The target is a PTS-regulatory domain protein from an unclassified Geomicrobium, and the surface at stake is mostly helical. One stretch runs from Q4 through L7, E8 and L11 to N12, another from Q18 through A21, S22 and S25 to D29, with D14 and S17 in the loop between them. M54 to E58 and V91 lie at the edge. It is a mixed patch: a greasy strip of leucines, small residues such as A21 and S22, and scattered charges, notably K19, K26 and D29.

Target sequence: MSIQERLELLLNGDVISQKAASITSKAADRLPKNASTDHVTMLVTHLATALTRMERGEELDKPAPALVKEVEAMSIKPEIQNELVWIEEQVGSNLPEEERIFLKIHYATLFNQ

The binder is an antibody Fv. Its residues carry the prefix H: or L: for heavy or light chain, and are numbered sequentially along each chain; residues without a prefix belong to the target.

Starting design: VH: EVQLEQSGAELMKPGASVKISCKATGYKSKYFYIEWIKQRPGHSLEWIGEINVKYGTAYYNEKVKGKVTFTADASSNTAYMQLSSLTSEDSAVYYCARLGNKEAYWGQGTTLTVSS VL: DIELTQSPATLSVTPGDSVSLSCRASQSVYFFLHWYQQKSHESPRLLIKYATTLVSGIPSRFSGSGSGTDFTLSINSVETEDFGVYFCQQNRDQPYTFGGGTKLDIK

A model of the two together, with the target as the first chain:
């Protein structure tokens, strides 16, 4: 199942919003072509659901304190920061820190491959 | 069940401003965007932009920059589009629409005529 | 901006004929392509969402196919109530855009 087909399924099931689907579809096109399919799938699914939570005002999952410390200790590559800035431009607002932490982990996993 | 009701037709002079309303009824409480679409006689449909009714976040087609302002009243589920400095090129039917995941709902259209 | 090019501009048919209407995007919109029907003096009516999904209440003689840049709306056995203008619309990238339309005339 392609990434775009996965987004379509999530959208038709009302798991994600139309706006989240379109932003995530564009974000997927920006990823390295040689990225692991499993890592791309996990990132895309998390991003689409995160954007939907923001749009719908849904409760955010709080990352464990150990995960927060791990992300804070990371030397975040410029490529990852560029993607987060781009996402914020698409959304028209800053990402909540809870969502940024999870997204940094997903992007770090994907780009370190 | 879900309905979008737009304000009535407007006859305006060049240089004036007008505010068109779009009231949504008959739906459950989910956050949503209202799309605004322009159709001039003999032309295709043109997307003007959208506004999130609950948060007031708006996105505009670059081509209407400085012409159009969106606002919303979340308590009444009503979106508004204001057009300023009207010219004859603003004469059109204006639609509001909700283009959600499952179904599309369109208002009945508001005819704006700008003449001297 | 993503340009949607519809062809043909006009199609004249006899009721009972089957037709195909084309919409081509200047860059990929994946599945973010929708088909509308608009009759004279009416609001657009959504027929097909996300390229292939028939909207509830739309007759099964309508179907959509394609993905990426090349999309088709098909009408099997056109009926007299099907005349009007058909538009494709994409909502993958803002600004969202519409095609120029295909006018379906019944002979």
């Amino acid at each position: 199942m392609s990434i775009q087909e996965r987004l379509e399924l999530l959208l038709n099931g009302d798991v994600i919003s139309q706006k989240a689907a379109s932003i995530t579809s564009k974000a997927a096109d920006r990823l390295p072509k040689n990225a692991s399919t499993d890592h791309v799938t996990m990132l895309v699914t998390h991003l689409a659901t995160a954007l939907t939570r923001m749009e719908r005002g849904e409760e955010l999952d709080k990352p464990a304190p150990a995960l927060v410390k791990e992300v804070e200790a990371m030397s975040i590559k410029p490529e990852i920061q560029n993607e987060l800035v781009w996402i914020e431009e698409q959304v028209g607002s800053n990402l909540p820190e809870e969502e940024r932490i999870f997204l940094k982990i997903h992007y770090a996993t994907l780009f370190n491959q | 069940e879900v309905q979008l009701e737009q304000s009535g037709a407007e006859l305006m002079k060049p240089g004036a401003s007008v505010k068109i309303s779009c009231k949504a009824t008959g739906y459950k409480s989910k956050y949503f965007y209202i799309e605004w679409i322009k159709q001039r006689p003999g032309h295709s449909l043109e997307w003007i932009g959208e506004i999130n009714v609950k948060y007031g976040t708006a996105y505009y087609n670059e081509k209407v920059k400085g012409k159009v302002t969106f606002t919303a009243d979340a308590s009444s589920n009503t979106a508004y589009m204001q057009l300023s400095s009207l010219t004859s090129e603003d004469s059109a039917v204006y639609y509001c629409a909700r283009l959600g995941n499952k179904e599309a709902y369109w208002g009945q259209g508001t005819t704006l005529t700008v003449s001297s | 901006d993503i340009e949607l090019t519809q062809s043909p501009a006009t199609l004249s048919v006899t009721p009972g004929d089957s037709v195909s209407l084309s919409c081509r995007a200047s860059q990929s919109v994946y599945f973010f392509l929708h088909w509308y029907q608009q009759k004279s003096h009416e609001s657009p009516r959504l027929l097909i969402k996300y390229a292939t999904t028939l909207v509830s209440g739309i007759p099964s003689r309508f179907s959509g196919s394609g993905s990426g840049t090349d999309f088709t709306l098909s009408i099997n056995s056109v009926e007299t109530e099907d005349f009007g203008v058909y538009f494709c619309q994409q909502n993958r990238d803002q600004p969202y855009t519409f095609g120029g339309g295909t006018k379906l005339d019944i002979k």

Every structure here is predicted, and the binding outcomes are computed from those structures, not measured.

In the starting model, L:F31 lies against L7, E8 and L11, while L:F32 covers A21, S22 and S25. H:E50 forms a salt bridge with K19, L:D93 does the same with K26, and L:R92 with D29. This is the first working design.

## Design 1: L:F32M

The substitution L:F32M is predicted to bind much more weakly, so the working design stays. F32, in CDR-L1, rests on A21, S22 and S25. The model finds no dependable placement for the methionine, so its contacts can't be read. Perhaps a flexible chain fills this spot less well than a flat aromatic ring.

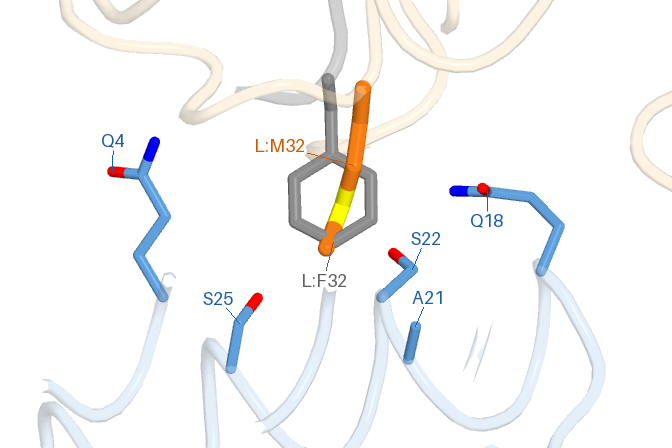
Close-up of L:F32M near Q4, Q18, A21, S22 and S25, with the old side chain in gray, the new one in orange and the target in blue. Dashes in these pictures mark polar contacts in a single prediction; a bond that most other predictions lack is treated as absent in the text.

## Design 2: L:F31K/N91D/D93S

Together, these three substitutions are expected to make a much weaker binder, and none is kept. F31 packs against L7, E8 and L11, N91 contacts Q18 partly through its backbone, and D93 pairs with K26. The variant has no reliable pose. Lysine's charge probably sits poorly beside two leucines, and serine cannot replace D93's charge, but the shares of blame can't be separated.

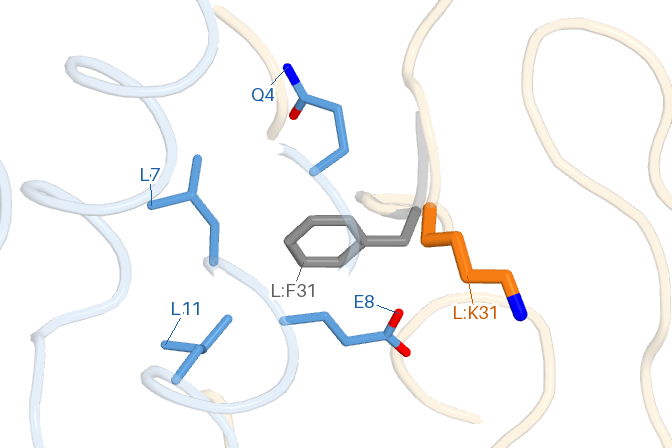
Close-up of L:F31K, laid onto the earlier design's pose, with Q4, L7, E8 and L11.

## Design 3: L:F32R

Placing arginine at L:F32 is predicted to diminish binding greatly; the working design is unchanged. The phenylalanine covers A21, S22 and S25, and the arginine's own position is not confidently modelled. A likely reason is that a long, charged chain gains little from a surface of small, uncharged residues.

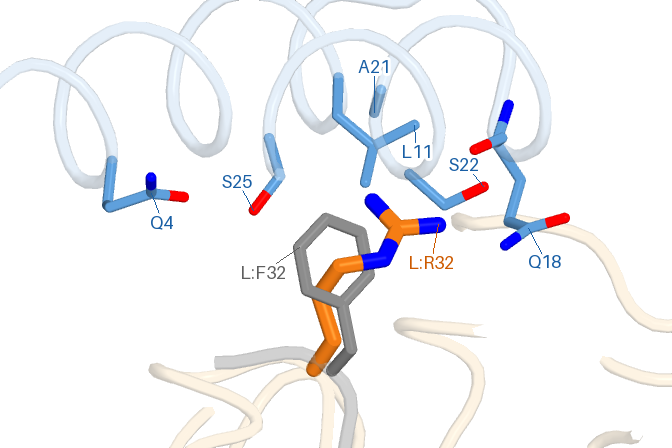
Close-up of L:F32R, laid onto the earlier design's pose, with Q4, L11, Q18, A21, S22 and S25.

## Design 4: H:N52R

H:N52R is expected to be a stronger binder and becomes the working design. N52, in CDR-H2, has no lasting contact with the target. The arginine's side chain hydrogen-bonds the backbone of M54. Its extra length plausibly lets it reach a part of the target that asparagine leaves alone.

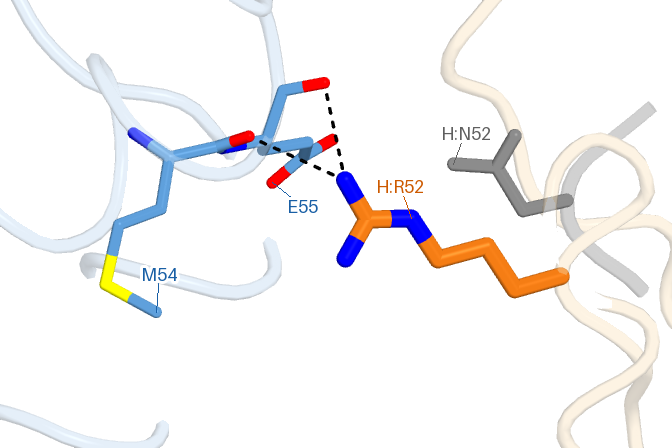
Close-up of H:N52R with M54 and E55.

## Design 5: H:Y33W/H:E50Q/L:D93Q

This trio is predicted to bind far more weakly, and the working design stands. Y33 packs on K19, E50 forms a salt bridge with the same lysine, and D93 lies against K26. No trustworthy pose emerges for the variant. Both glutamines give up a negative charge near a target lysine, which may well hurt, though the tryptophan could also contribute.

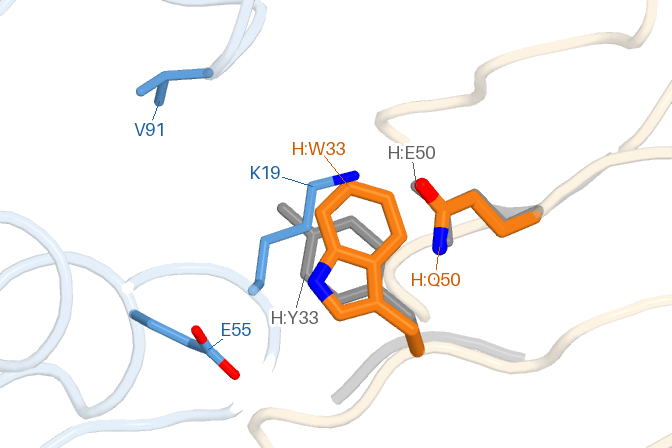
Close-up of H:Y33W and H:E50Q, laid onto the earlier design's pose, with K19, E55 and V91.

## Design 6: L:R92Y

With L:R92Y, binding is predicted to be much weaker, so arginine remains. R92, in CDR-L3, makes a salt bridge with D29 and hydrogen bonds to S25, and packs on S25 and K26. The tyrosine has no confident placement. Tyrosine cannot supply the positive charge that D29 meets here, a probable part of the loss.

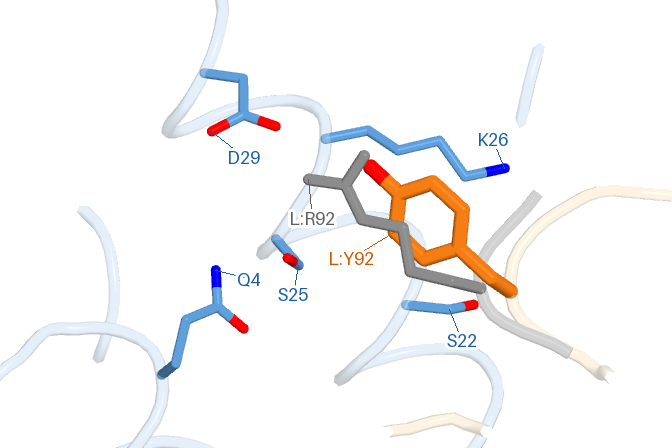
Close-up of L:R92Y with Q4, S22, S25, K26 and D29.

## Design 7: H:Y31F

H:Y31F is predicted to bind about as well as the working design, which is kept. Both side chains pack on E55, R56 and G57; they differ only by a hydroxyl. It seems the ring matters more than that hydroxyl. H:Y59 loses hydrogen bonds to the backbone of Q90, V91 and G92 in this model, with no visible penalty.

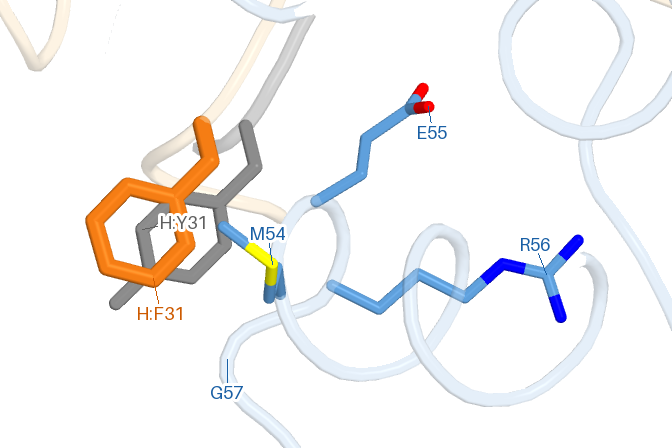
Close-up of H:Y31F with M54, E55, R56 and G57.

## Design 8: H:Y33D/L:F32W/L:Y96F

This combination is expected to be a weaker binder and is not carried forward. H:D33 trades packing on K19 for a salt bridge with it. L:W32 still covers A21 and S22, adds L11 and Q18, and loses S25. L:F96 drops the slight contact Y96 had with Q18 and K19. Several contacts appear and others vanish elsewhere, so the contacts don't single out a cause.

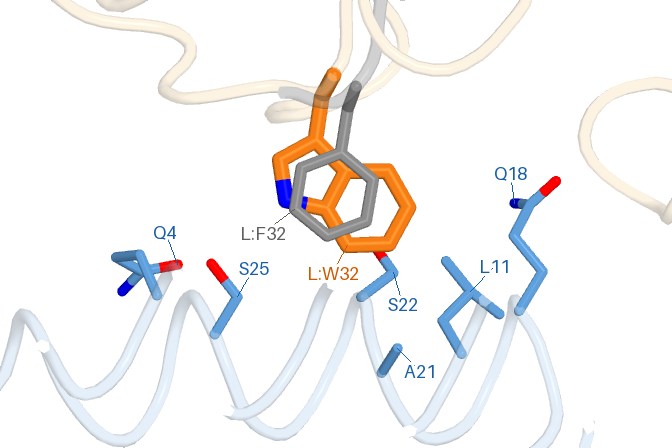
Close-up of L:F32W with Q4, L11, Q18, A21, S22 and S25.

## Design 9: L:Y30P

L:Y30P is predicted to weaken binding severely, and the working design holds. Y30, in CDR-L1, packs on Q4 and D29 and hydrogen-bonds D29. Proline keeps only a faint touch on Q4. Its small, nonpolar side chain cannot hydrogen-bond D29, which likely costs more than the few contacts gained on the heavy chain.

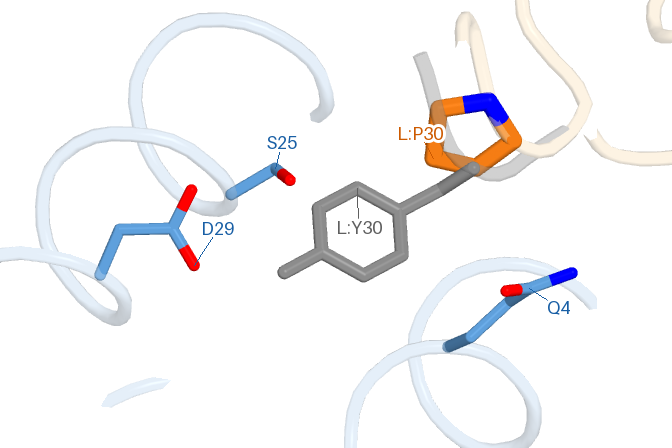
Close-up of L:Y30P with Q4, S25 and D29.

## Design 10: H:S29Y/L:Y30K/L:L54R

The three substitutions together are predicted to boost binding, and all become part of the working design. H:S29 had no steady contact; H:Y29 packs on R56 and hydrogen-bonds D14 and R56. L:K30 replaces tyrosine's contacts with a salt bridge to D29, a natural match of opposite charges. L:R54, like L54 before it, has no steady contact. H:K28 also gains a salt bridge with D14. Credit can't yet be divided.

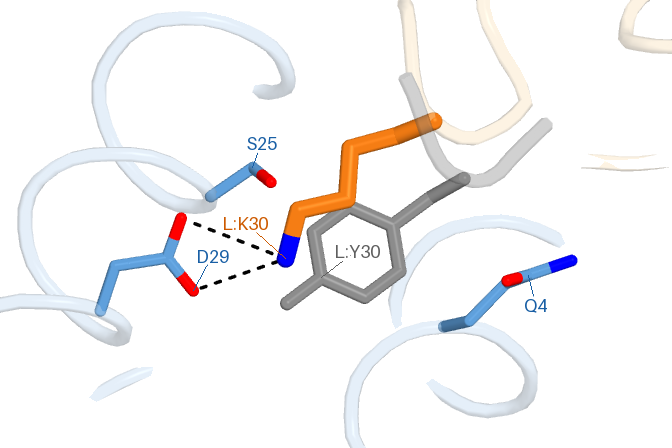
Close-up of L:Y30K with Q4, S25 and D29.

## Design 11: H:Y29S

Returning H:Y29 to serine alone is predicted to bind much more weakly, so tyrosine stays. The contacts with D14 and R56 disappear, as do the H:K28 salt bridge with D14 and the backbone hydrogen bonds from H:K30 and H:Y31 to R56. Serine is probably too small to hold this edge. New light-chain hydrogen bonds to E8 and N12 don't make up for it.

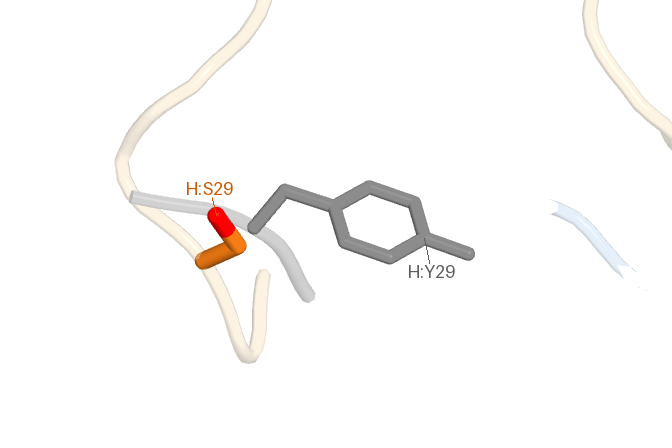
Close-up of H:Y29S, with the old binder laid onto the new pose and no target residue near enough to be drawn.

## Design 12: H:Y29S/L:K30Y/L:F31K

This set is expected to be a far weaker binder, and the working design is unchanged. It removes H:Y29 from D14 and R56, L:K30 from its salt bridge with D29, and L:F31 from Q4, L7, E8 and L11. The model gives no dependable pose. The loss of H:Y29 is already costly alone; what the other two add is unclear.

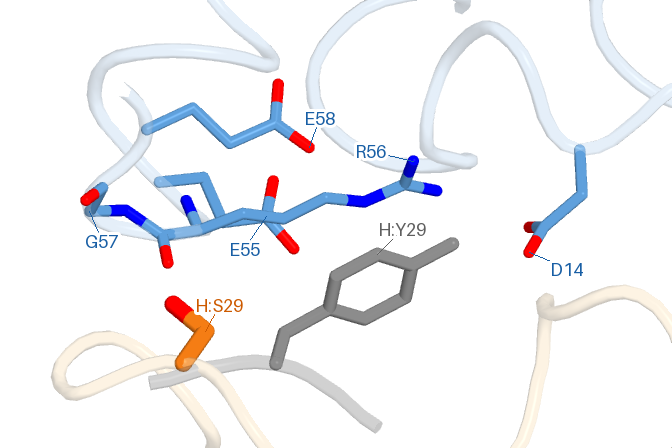
Close-up of H:Y29S, laid onto the earlier design's pose, with D14, E55, R56, G57 and E58.

## Design 13: L:Y50W

L:Y50W is predicted to leave binding essentially unchanged, and tyrosine is retained. Y50, in CDR-L2, packs on L11; tryptophan does too, and also reaches N12. Either aromatic ring appears to suit the leucine. Hydrogen bonds shift nearby, some gained and some lost, with no clear net effect.

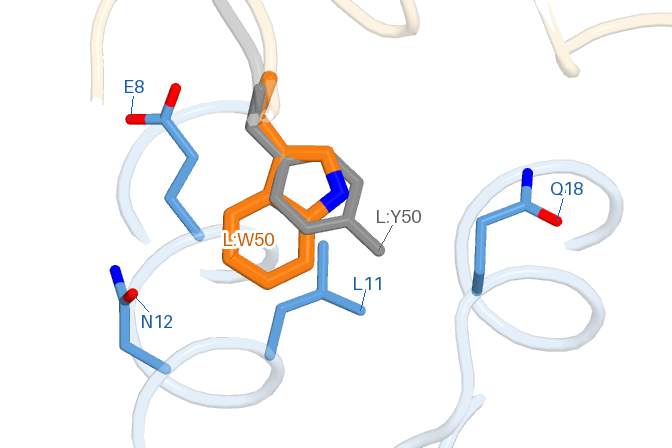
Close-up of L:Y50W with E8, L11, N12 and Q18.

## Design 14: H:Y33E/H:E50R/L:R92V

As a group, these substitutions are predicted to diminish binding, and none is adopted. H:E33 gains a salt bridge with K19 but sits near the like-charged E55. H:R50 replaces a salt bridge with K19 by a positive charge close to it, a likely liability. L:V92 keeps a backbone hydrogen bond to K26 but loses the salt bridge with D29. The separate effects remain unknown.

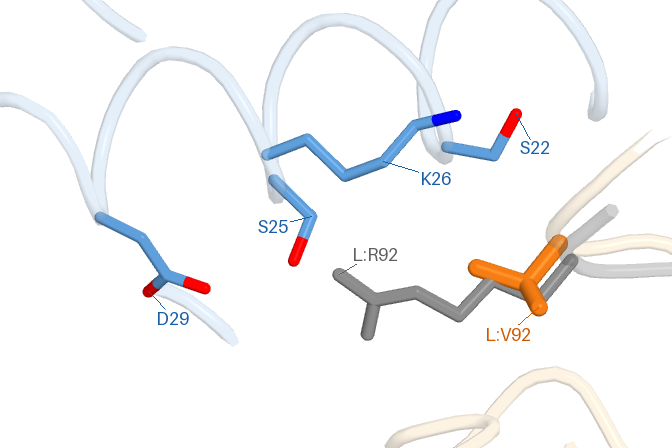
Close-up of L:R92V with S22, S25, K26 and D29.

## Design 15: H:Y31K/H:R52T/L:F32Y

This triple is expected to bind far more weakly, leaving the working design in place. H:Y31 packs on R56 and G57, H:R52 hydrogen-bonds the backbone of M54 and E55, and L:F32 covers A21, S22 and S25. The variant's pose is unreliable. Lysine brings positive charge towards R56, and threonine is shorter than arginine; either might contribute, as might the added hydroxyl at L:32.

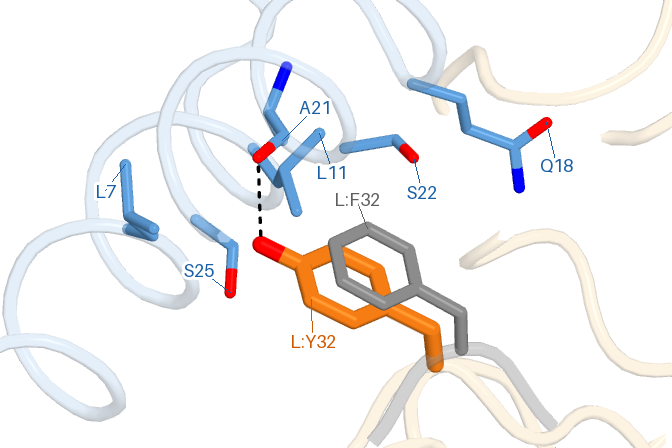
Close-up of L:F32Y with L7, L11, Q18, A21, S22 and S25.

## Design 16: L:R92Y

The substitution from design 6, now made beside L:K30 and H:Y29, is predicted to bind more tightly and is carried forward. R92 forms a salt bridge with D29 but also lies near the like-charged K26. Y92 packs on K26 and keeps a backbone hydrogen bond to it. L:K30 still pairs with D29 and now hydrogen-bonds S25, so it may cover much of what arginine supplied. That could explain why the same change fares differently here.

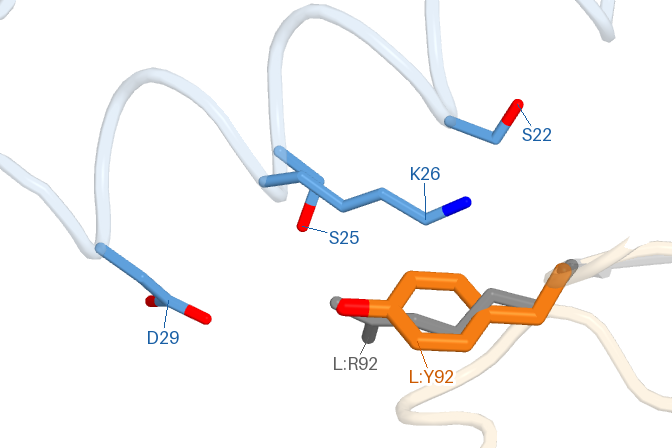
Close-up of L:R92Y with S22, S25, K26 and D29.

The last working design is the best overall, and is predicted to bind far more tightly than the start. It carries H:S29Y, H:N52R, L:Y30K, L:L54R and L:R92Y.

Final design: VH: EVQLEQSGAELMKPGASVKISCKATGYKYKYFYIEWIKQRPGHSLEWIGEIRVKYGTAYYNEKVKGKVTFTADASSNTAYMQLSSLTSEDSAVYYCARLGNKEAYWGQGTTLTVSS VL: DIELTQSPATLSVTPGDSVSLSCRASQSVKFFLHWYQQKSHESPRLLIKYATTRVSGIPSRFSGSGSGTDFTLSINSVETEDFGVYFCQQNYDQPYTFGGGTKLDIK

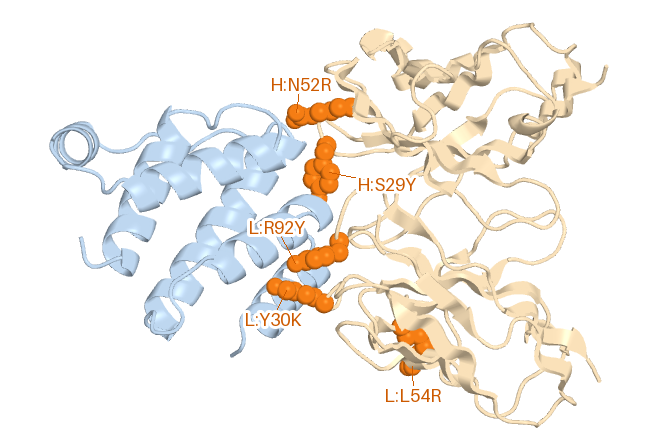
The whole final complex, with the target in pale blue, the binder in pale orange and the changed side chains as orange spheres.

## What this target wants from a binder

The predictions favor aromatic rings over the target's greasy strip. L:F32 is the firmest case: methionine and arginine each fail alone, while tryptophan and tyrosine appear only in losing combinations. L:F31 suits L7 and L11, and lysine there loses in both sets that include it. At L:50, tyrosine and tryptophan serve equally well.

Charges should oppose the target's. Acids at H:50 and L:93 face K19 and K26, and every set that removes either one loses, though never as a single test. Near D29, a positive charge looks useful, and L:K30 can provide it. With that lysine and H:Y29 in place, tyrosine at L:92 is favored; without them, arginine is.

At the edge, H:Y29 is clearly needed in the later design, where it reaches D14 and R56. H:R52 helps by reaching the backbone of M54, and H:31 accepts tyrosine or phenylalanine. What to avoid is proline at L:30, charge at L:32, and, more tentatively, positive charge facing K19.